# Mutating a nanobody against a Sulfobacillus nucleotidyltransferase

The target is a predicted nucleotidyltransferase from Sulfobacillus thermosulfidooxidans, or possibly one domain of it. Its site combines a hydrophobic patch, a cluster of aspartates and a largely polar ridge.

Target sequence: MLHPVIVQHLDALRALCEQEQISQCVIFGSATRTDFRAGISDVDIIVTFEPDQVVTAFRLSRLAQTISQIVGHSVDLHTWSEIHPKIQSIIKRNGVTIFERRAG

Starting nanobody: QVKLQQSGGGLVQPGGSLRLSCAASESIRYILRMGWYRQAPGNQRELVATITRNGTIIYADSVKGRFTISRDNAKNTVYLQMNNLEPGDTAVYYCNLKQLDLDLRRYHYWGQGTQVTVSS

The two are predicted to dock like this:
């Protein structure tokens, strides 16, 4: 289940993913649960870039700021590799993929 | 409860070196990243370096080539080796740990801070 704060901006978020050469974007945490507090809670997002993309600290920071401006909440941006495998499994079951370019 | 105990720091001349350490009181579960931040008087706290669970390292541009972050998982410790120190590196340095639990809740832990002073 995805909180309205995200649903209201899905078209803009998907367009940004296209623009930024993102191959997958997953929302998890409180924005996918009933305990999200509008105006207070952070939005947790995992992004994966296309394989040919250079991923720098500056790029990630700019992307997080841009998403935050779109959704009106602070964004904590993650990559899969930084997340413990046991936590990854939970996110794969309970997270919401809002953009994915690849077909299996 | 995780506590972060910092050590190292002190007074050093320009061009000198210091090594900061930050030890977690217990095994760190489901860590996302550990890192170092610094704050000079009158300034906001700024990122110096981070290292993720999988070993990805990010440095602030102002310290690249001079500072090295590393981690010893067996000792639950992260280090910051600071070489060729400049007066602009003078600040209180803080260790930070970001953790994500099994309920997908985020936690931040901060060390007590360690003064680094670079002056002749």
């Amino acid at each position: 289940m995805l909180h309205p704060v995200i649903v209201q901006h899905l078209d803009a978020l998907r367009a940004l993913c296209e623009q930024e050469q993102i191959s997958q974007c997953v929302i998890f945490g409180s924005a996918t649960r009933t305990d999200f507090r509008a105006g207070i809670s952070d939005v947790d997002i995992i992004v994966t870039f296309e394989p040919d993309q250079v991923v720098t600290a500056f790029r990630l920071s700019r992307l997080a700021q841009t998403i935050s401006q779109i959704v009106g909440h602070s964004v904590d941006l993650h990559t899969w590799s930084e997340i413990h495998p046991k936590i990854q499994s939970i996110i794969k079951r309970n997270g919401v993929t809002i953009f994915e370019r690849r077909a299996g | 409860q995780v506590k972060l105990q910092q050590s190292g720091g002190g007074l050093v001349q320009p061009g000198g070196s210091l090594r900061l350490s930050c030890a977690a009181s217990e095994s760190i579960r489901y860590i996302l990243r550990m890192g170092w931040y610094r704050q000079a008087p009158g300034n906001q706290r700024e990122l110096v370096a981070t290292i993720t669970r999988n070993g990805t390292i990010i440095y602030a541009d102002s310290v690249k080539g001079r500072f090295t972050i590393s981690r010893d998982n067996a000792k639950n410790t992260v280090y910051l080796q600071m070489n060729n120190l400049e007066p602009g590196d003078t600040a209180v340095y803080y260790c930070n740990l970001k953790q994500l639990d099994l309920d997908l809740r985020r936690y931040h832990y901060w060390g007590q801070g360690t003064q680094v002073t670079v002056s002749s």

Numbering is sequential along each chain. All structures and binding changes here are computed rather than measured. Each round mutates the current lead, the best design so far, and is compared with it.

## The hydrophobic patch and the aspartate cluster

Round 1 changes the binder's Leu100 to Gly and Arg106 to Gln in CDR3. Leu100 rests against target Phe28 and Ile87, while Arg106 forms salt bridges with target Asp42, Asp44 and Asp76. Predicted binding falls sharply, and the model cannot place the variant reliably. Losing a hydrophobic anchor and a positive charge together probably costs too much, though their shares cannot be separated.

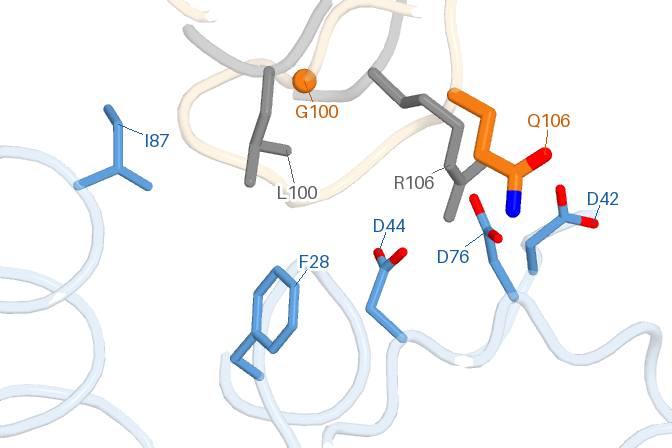
Leu100 to Gly and Arg106 to Gln, overlaid on the earlier pose near target Phe28, Ile87, Asp42, Asp44 and Asp76, with old side chains gray, new ones orange and target residues blue. Only one of the repeated predictions is pictured each time, with dashes for its possible hydrogen bonds; some don't hold up in repeat predictions, and the text doesn't count them.

Round 2 changes Tyr30 to Glu in CDR1, where the ring lies against target His84, Lys86 and Ile87. We'd expect this variant to bind more weakly than the current lead. Glutamate hydrogen-bonds to His84 but loses the other residues, suggesting that broad coverage matters more here than a polar bond.

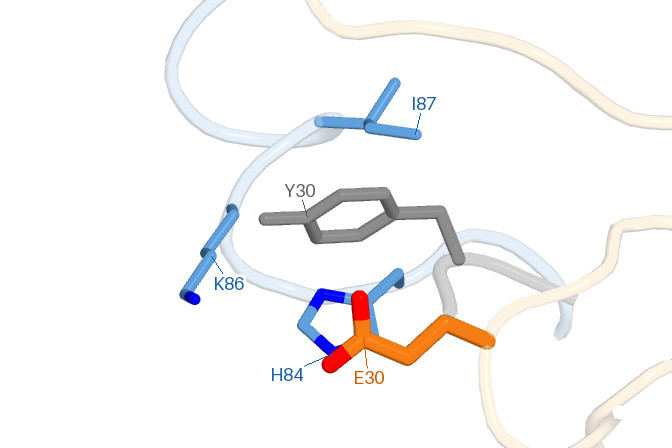
Tyr30 to Glu, with target His84, Lys86 and Ile87.

Round 3 changes Leu100 to Phe, at the position touching target Phe28 and Ile87. Our model estimates that binding is about unchanged, so the lead stays. The ring keeps Phe28 and reaches target Asp44 and His78 but leaves Ile87, apparently an even trade.

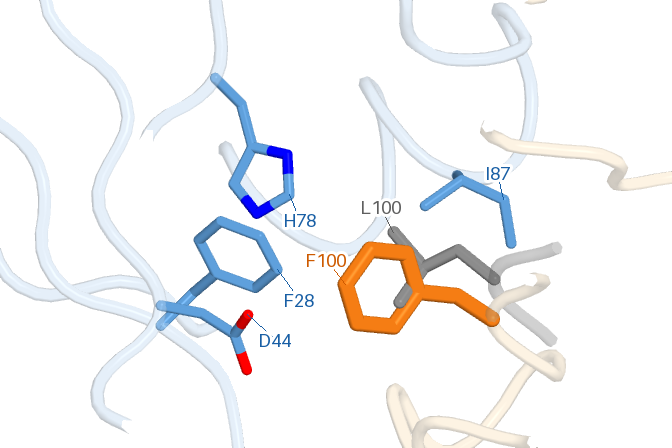
Leu100 to Phe, with target Phe28, Asp44, His78 and Ile87.

Round 4 changes Asp103 to Asn and Arg106 to Lys. Asp103 makes a backbone hydrogen bond to target Arg33, and Arg106 engages the aspartate cluster. The prediction: a better binder, which becomes the current lead. Both the backbone bond and the salt bridges survive. Lysine may fit the cluster better, or shedding a negative charge may help near an acidic surface, but neither mutation is tested alone.

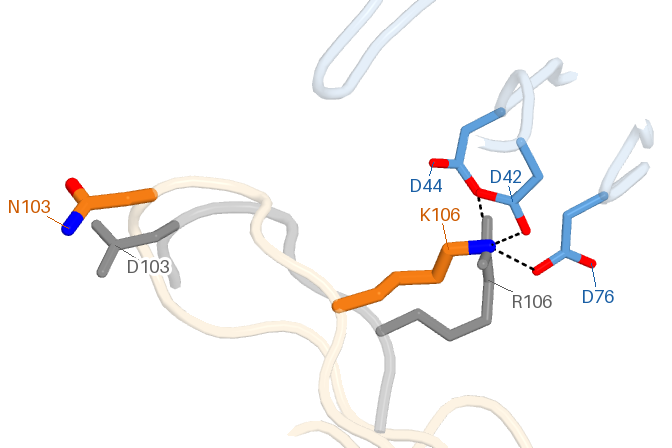
Asp103 to Asn and Arg106 to Lys, with target Asp42, Asp44 and Asp76.

Round 5 changes Thr52 to Ala in CDR2 and Leu104 to Gly in CDR3. Thr52 touches target Glu82, and Leu104 nestles against target Phe28, Ile90 and Ile91. The computed outcome is a loss of binding. Ala52 still reaches Glu82, whereas Gly104 only grazes the target, so the uncovered hydrophobic patch is the likelier cause.

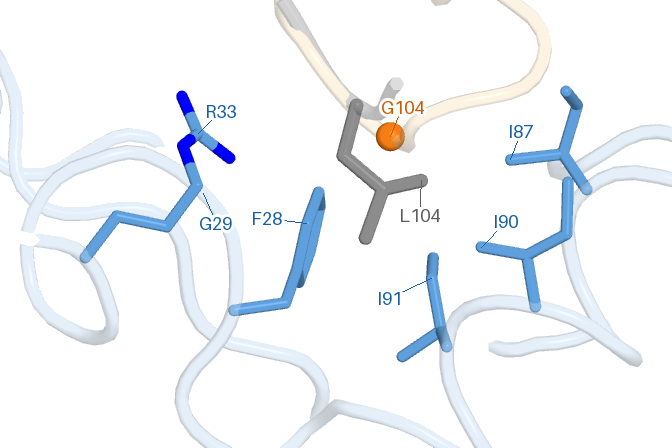
Leu104 to Gly, with target Phe28, Ile90, Ile91 and their neighbors.

Round 6 changes Leu100 to Ile, again beside target Phe28 and Ile87. Once this mutation is introduced, the modelled interaction strengthens, and the variant takes over as lead. Isoleucine touches the same residues, so contacts alone do not explain the gain. Its branching near the backbone may help hold the loop in shape.

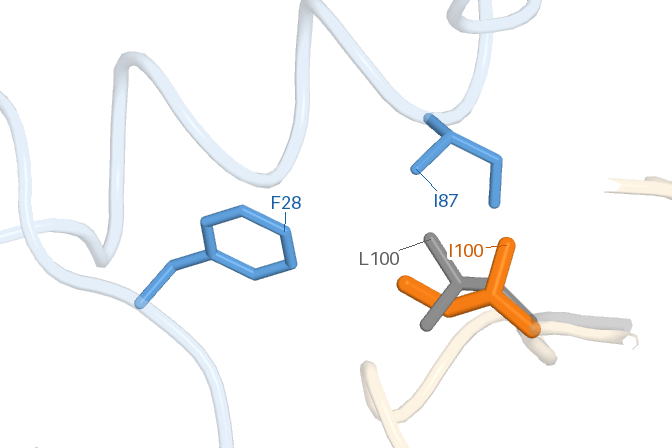
Leu100 to Ile, with target Phe28 and Ile87.

Round 7 changes Leu104 to Phe on the hydrophobic patch and Lys106 to Glu at the aspartate cluster. Predicted binding moves steeply downward. Phe104 retains the patch and adds target Asn94. Glu106 pairs with target Arg33 but sits near the like-charged target Asp44, and the original salt bridges are gone. Charge reversal is the more plausible cause.

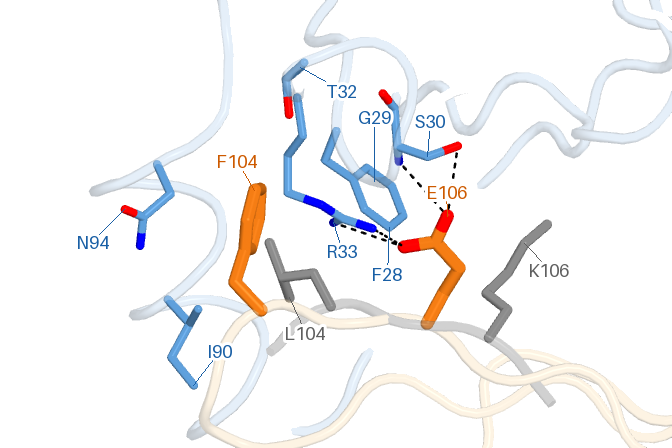
Leu104 to Phe and Lys106 to Glu, with target Phe28, Ser30, Arg33, Ile90 and Asn94.

Round 8 changes Tyr30 to Gln, Leu104 to Val, Arg105 to Asn and Lys106 to Tyr. On the target, these positions respectively meet His84, Lys86 and Ile87; the hydrophobic patch; Asp35; and the aspartate cluster. We'd expect far weaker binding than the current lead's. The nanobody shifts, Val104 keeps only Ile90 of the patch, and Tyr106 turns toward target Phe28, Gly29 and Arg33. Several anchors probably fail together.

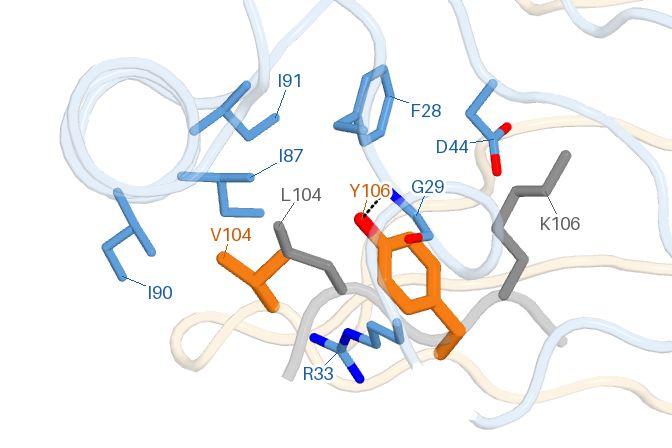
Leu104 to Val and Lys106 to Tyr, with target Phe28, Gly29, Arg33, Asp44 and Ile90.

## CDR2 and the surface around target Glu82

Round 9 changes Thr56 to Arg and Ile58 to Asn. Thr56 has no lasting contact, and Ile58 leans on target Ala57. Our model estimates that the pair boosts binding, and both carry forward. Arg56 reaches target Ala57 and Leu60, hydrogen-bonds to the backbone of target Leu77 and takes over a salt bridge to target Glu82 from the binder's Arg33. Asn58 merely brushes target Ser61. The long, charged arginine looks the likelier contributor, though it is not tested alone.

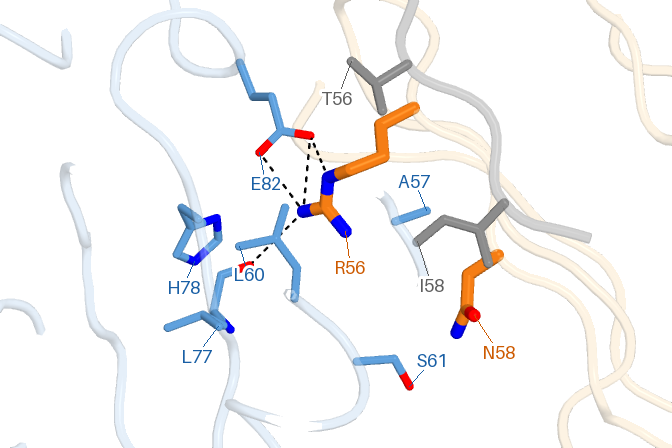
Thr56 to Arg and Ile58 to Asn, with target Ala57, Leu60, Ser61, Leu77 and Glu82.

Round 10 changes the binder's Ile57 to Leu, where it only skims target Ala57. The prediction: essentially no change in binding, and the lead keeps isoleucine. Leucine is just as peripheral, which probably explains the tolerance.

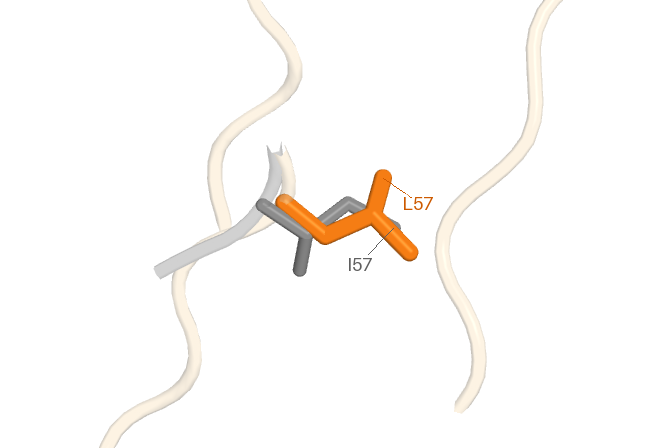
Ile57 to Leu, with no target residue close enough to draw.

## The polar ridge and the edges of the site

Round 11 changes Tyr30 to Val and Arg105 to Lys. Tyr30 covers target His84, Lys86 and Ile87, while Arg105 forms a salt bridge with target Asp35 despite lying near target Arg33. The computed outcome is a loss of binding. Valine no longer reaches Lys86, and Lys105 finds no stable partner. Either shortening could be responsible.

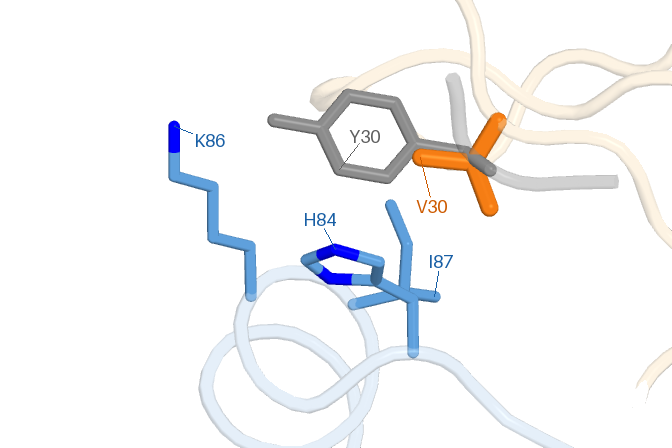
Tyr30 to Val, with target His84, Lys86 and Ile87.

Round 12 changes Leu32 to Ile, Arg53 to Pro, Ile57 to Leu and Arg105 to His. Leu32 touches target His78, Arg53 lies along target Glu82, Ile83 and His84, Ile57 is peripheral, and Arg105 pairs with target Asp35. With these introduced, the modelled interaction weakens. Ile32 keeps its contact, but Pro53 largely leaves the ridge and His105 lacks the salt bridge, making these the main suspects.

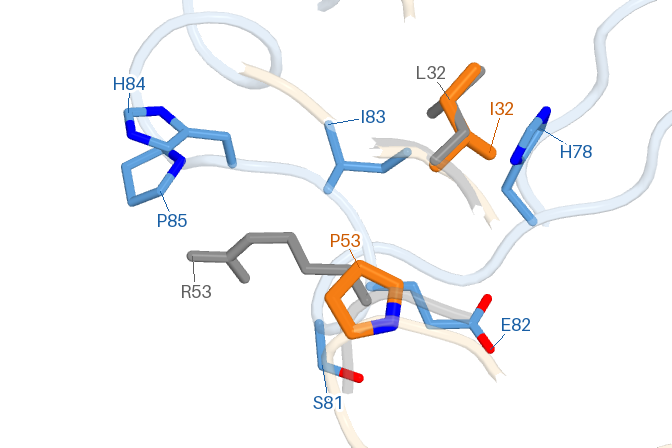
Leu32 to Ile and Arg53 to Pro, with target His78, Glu82, Ile83 and His84.

Round 13 changes Arg29 to Pro in CDR1, where the arginine sits near the like-charged target Lys86. Predicted binding moves in neither direction, and the lead is retained. Proline makes no lasting contact, so any repulsion it relieves is probably minor.

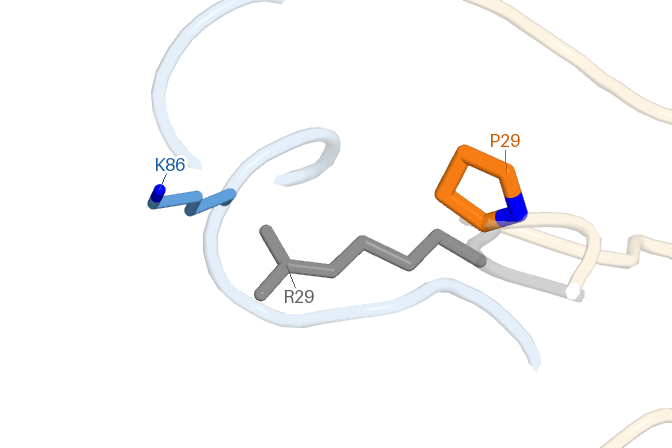
Arg29 to Pro, with target Lys86.

Round 14 changes Arg29 to Gly, Arg53 to Leu, Ile57 to Leu and Ile100 to Val. Arg29 and Ile57 are marginal, Arg53 covers the ridge, and Ile100 touches target Ile87. We'd expect weaker binding than the current lead's. Leu53 and Val100 keep the same partners, so the contacts offer no clear explanation. Losing positive charge near target Glu82, or bulk against Ile87, may matter.

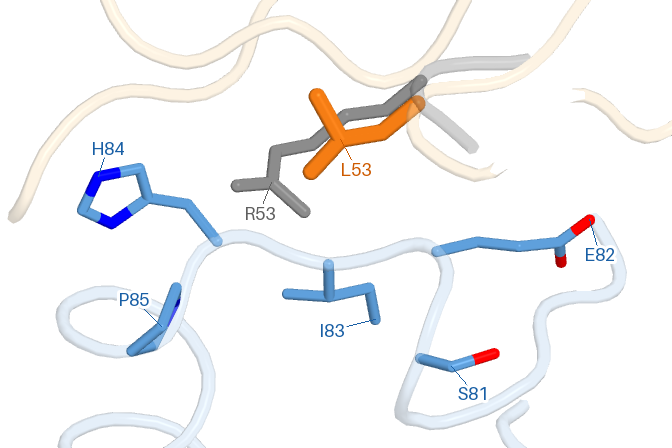
Arg53 to Leu, with target Ser81 through Pro85.

Round 15 changes Leu32 to Ser and Arg105 to Glu, at the positions meeting target His78 and Asp35 respectively. Our model estimates that binding is greatly diminished. Ser32 loses His78, and Glu105 gains a salt bridge to target Arg33 but faces Asp35 with the same charge. Lost packing and repulsion could both contribute.

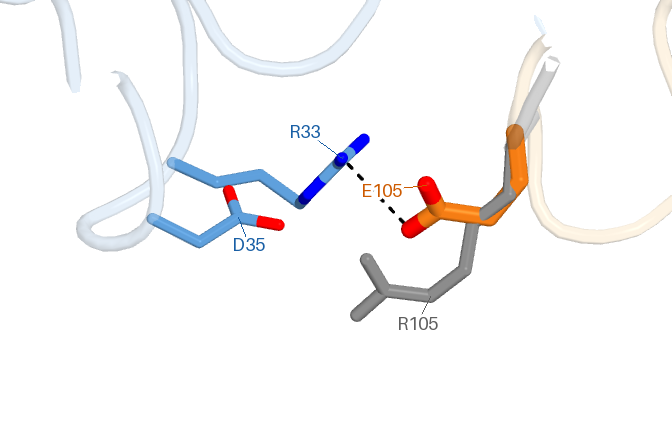
Arg105 to Glu, with target Arg33 and Asp35.

## Target Ser81 and the CDR3 contacts

Round 16 changes Asn54 to Asp, Ile57 to Leu, Asn103 to Gly and His108 to Thr. Asn54 hydrogen-bonds to target Ser81 and touches target Glu82, while the others make little or no contact. The prediction: a better binder, and all these mutations enter the lead. Asp54 keeps Ser81 and adds a hydrogen bond to the Glu82 backbone, and the binder's Arg53 regains one to the Ser81 backbone. This network may explain the gain, but effects on CDR3 shape cannot be excluded.

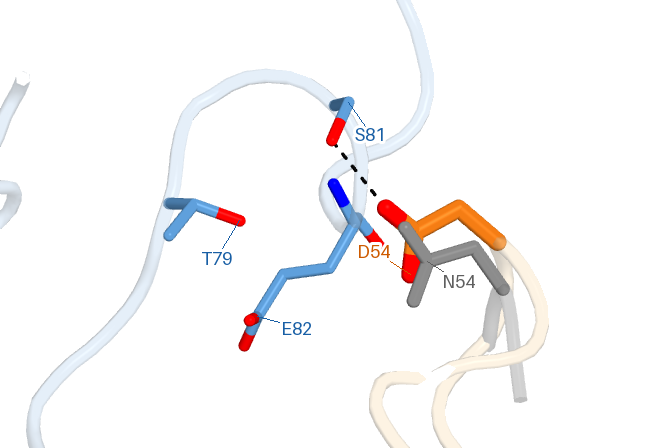
Asn54 to Asp, with target Thr79, Ser81 and Glu82.

Round 17 changes Asp101 to Glu and Lys106 to Arg. Asp101 just brushes target Ile87, and Lys106 engages the aspartate cluster. The computed outcome is a loss of binding. Glu101 stays marginal and arginine keeps the salt bridges, so the contacts leave the cause open. Together with round 4, this hints at a preference for lysine, although another mutation accompanies it each time.

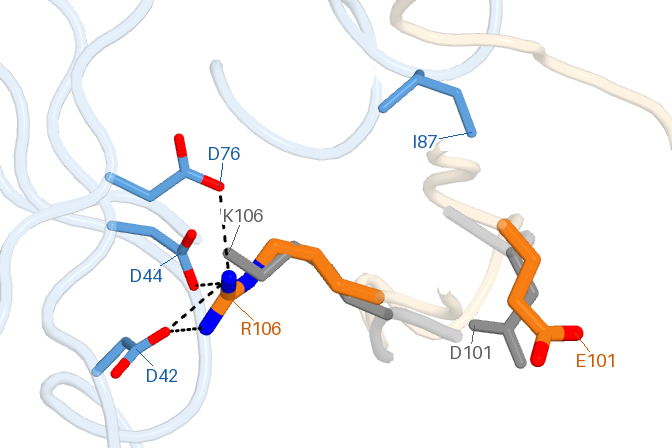
Asp101 to Glu and Lys106 to Arg, with target Asp42, Asp44, Asp76 and Ile87.

## What this target wants from a binder

The best design comes from round 16 and also inherits mutations from rounds 4, 6 and 9. It has a confidently modelled interface and is predicted to bind far better than the starting nanobody.

Final nanobody: QVKLQQSGGGLVQPGGSLRLSCAASESIRYILRMGWYRQAPGNQRELVATITRDGRLNYADSVKGRFTISRDNAKNTVYLQMNNLEPGDTAVYYCNLKQIDLGLRKYTYWGQGTQVTVSS

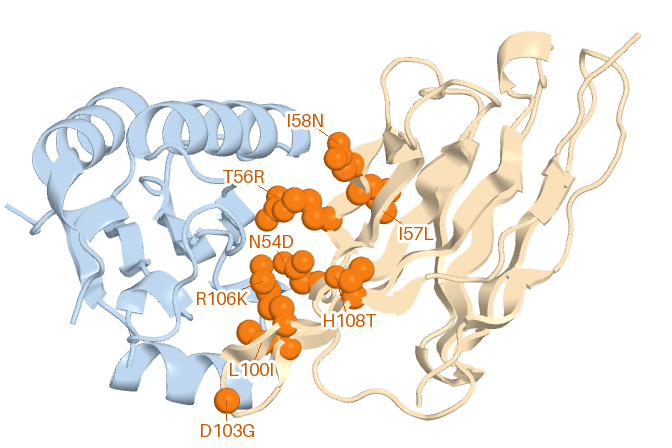
The final complex, with the target pale blue, the binder pale orange and side chains that differ from the start as orange spheres.

The predictions favor a CDR3 that covers target Phe28, Ile87, Ile90 and Ile91 with hydrophobic side chains, supplied by the binder's Ile100, Leu102 and Leu104. They also favor a positive charge at binder position 106, probably lysine, facing target Asp42, Asp44 and Asp76.

In CDR1, the favored design keeps Tyr30 across target His84, Lys86 and Ile87, and Leu32 on target His78. In CDR2, it uses Arg53 and Asp54 to hydrogen-bond with target Ser81 and Glu82, and Arg56 to reach target Leu60. Binder positions 29 and 57 tolerate the substitutions tested alone.

The predictions argue against shrinking the hydrophobic anchors, removing or reversing the charge at binder position 106, and replacing Tyr30. Variants replacing Arg53 or Arg105 also fare worse, though always alongside other mutations.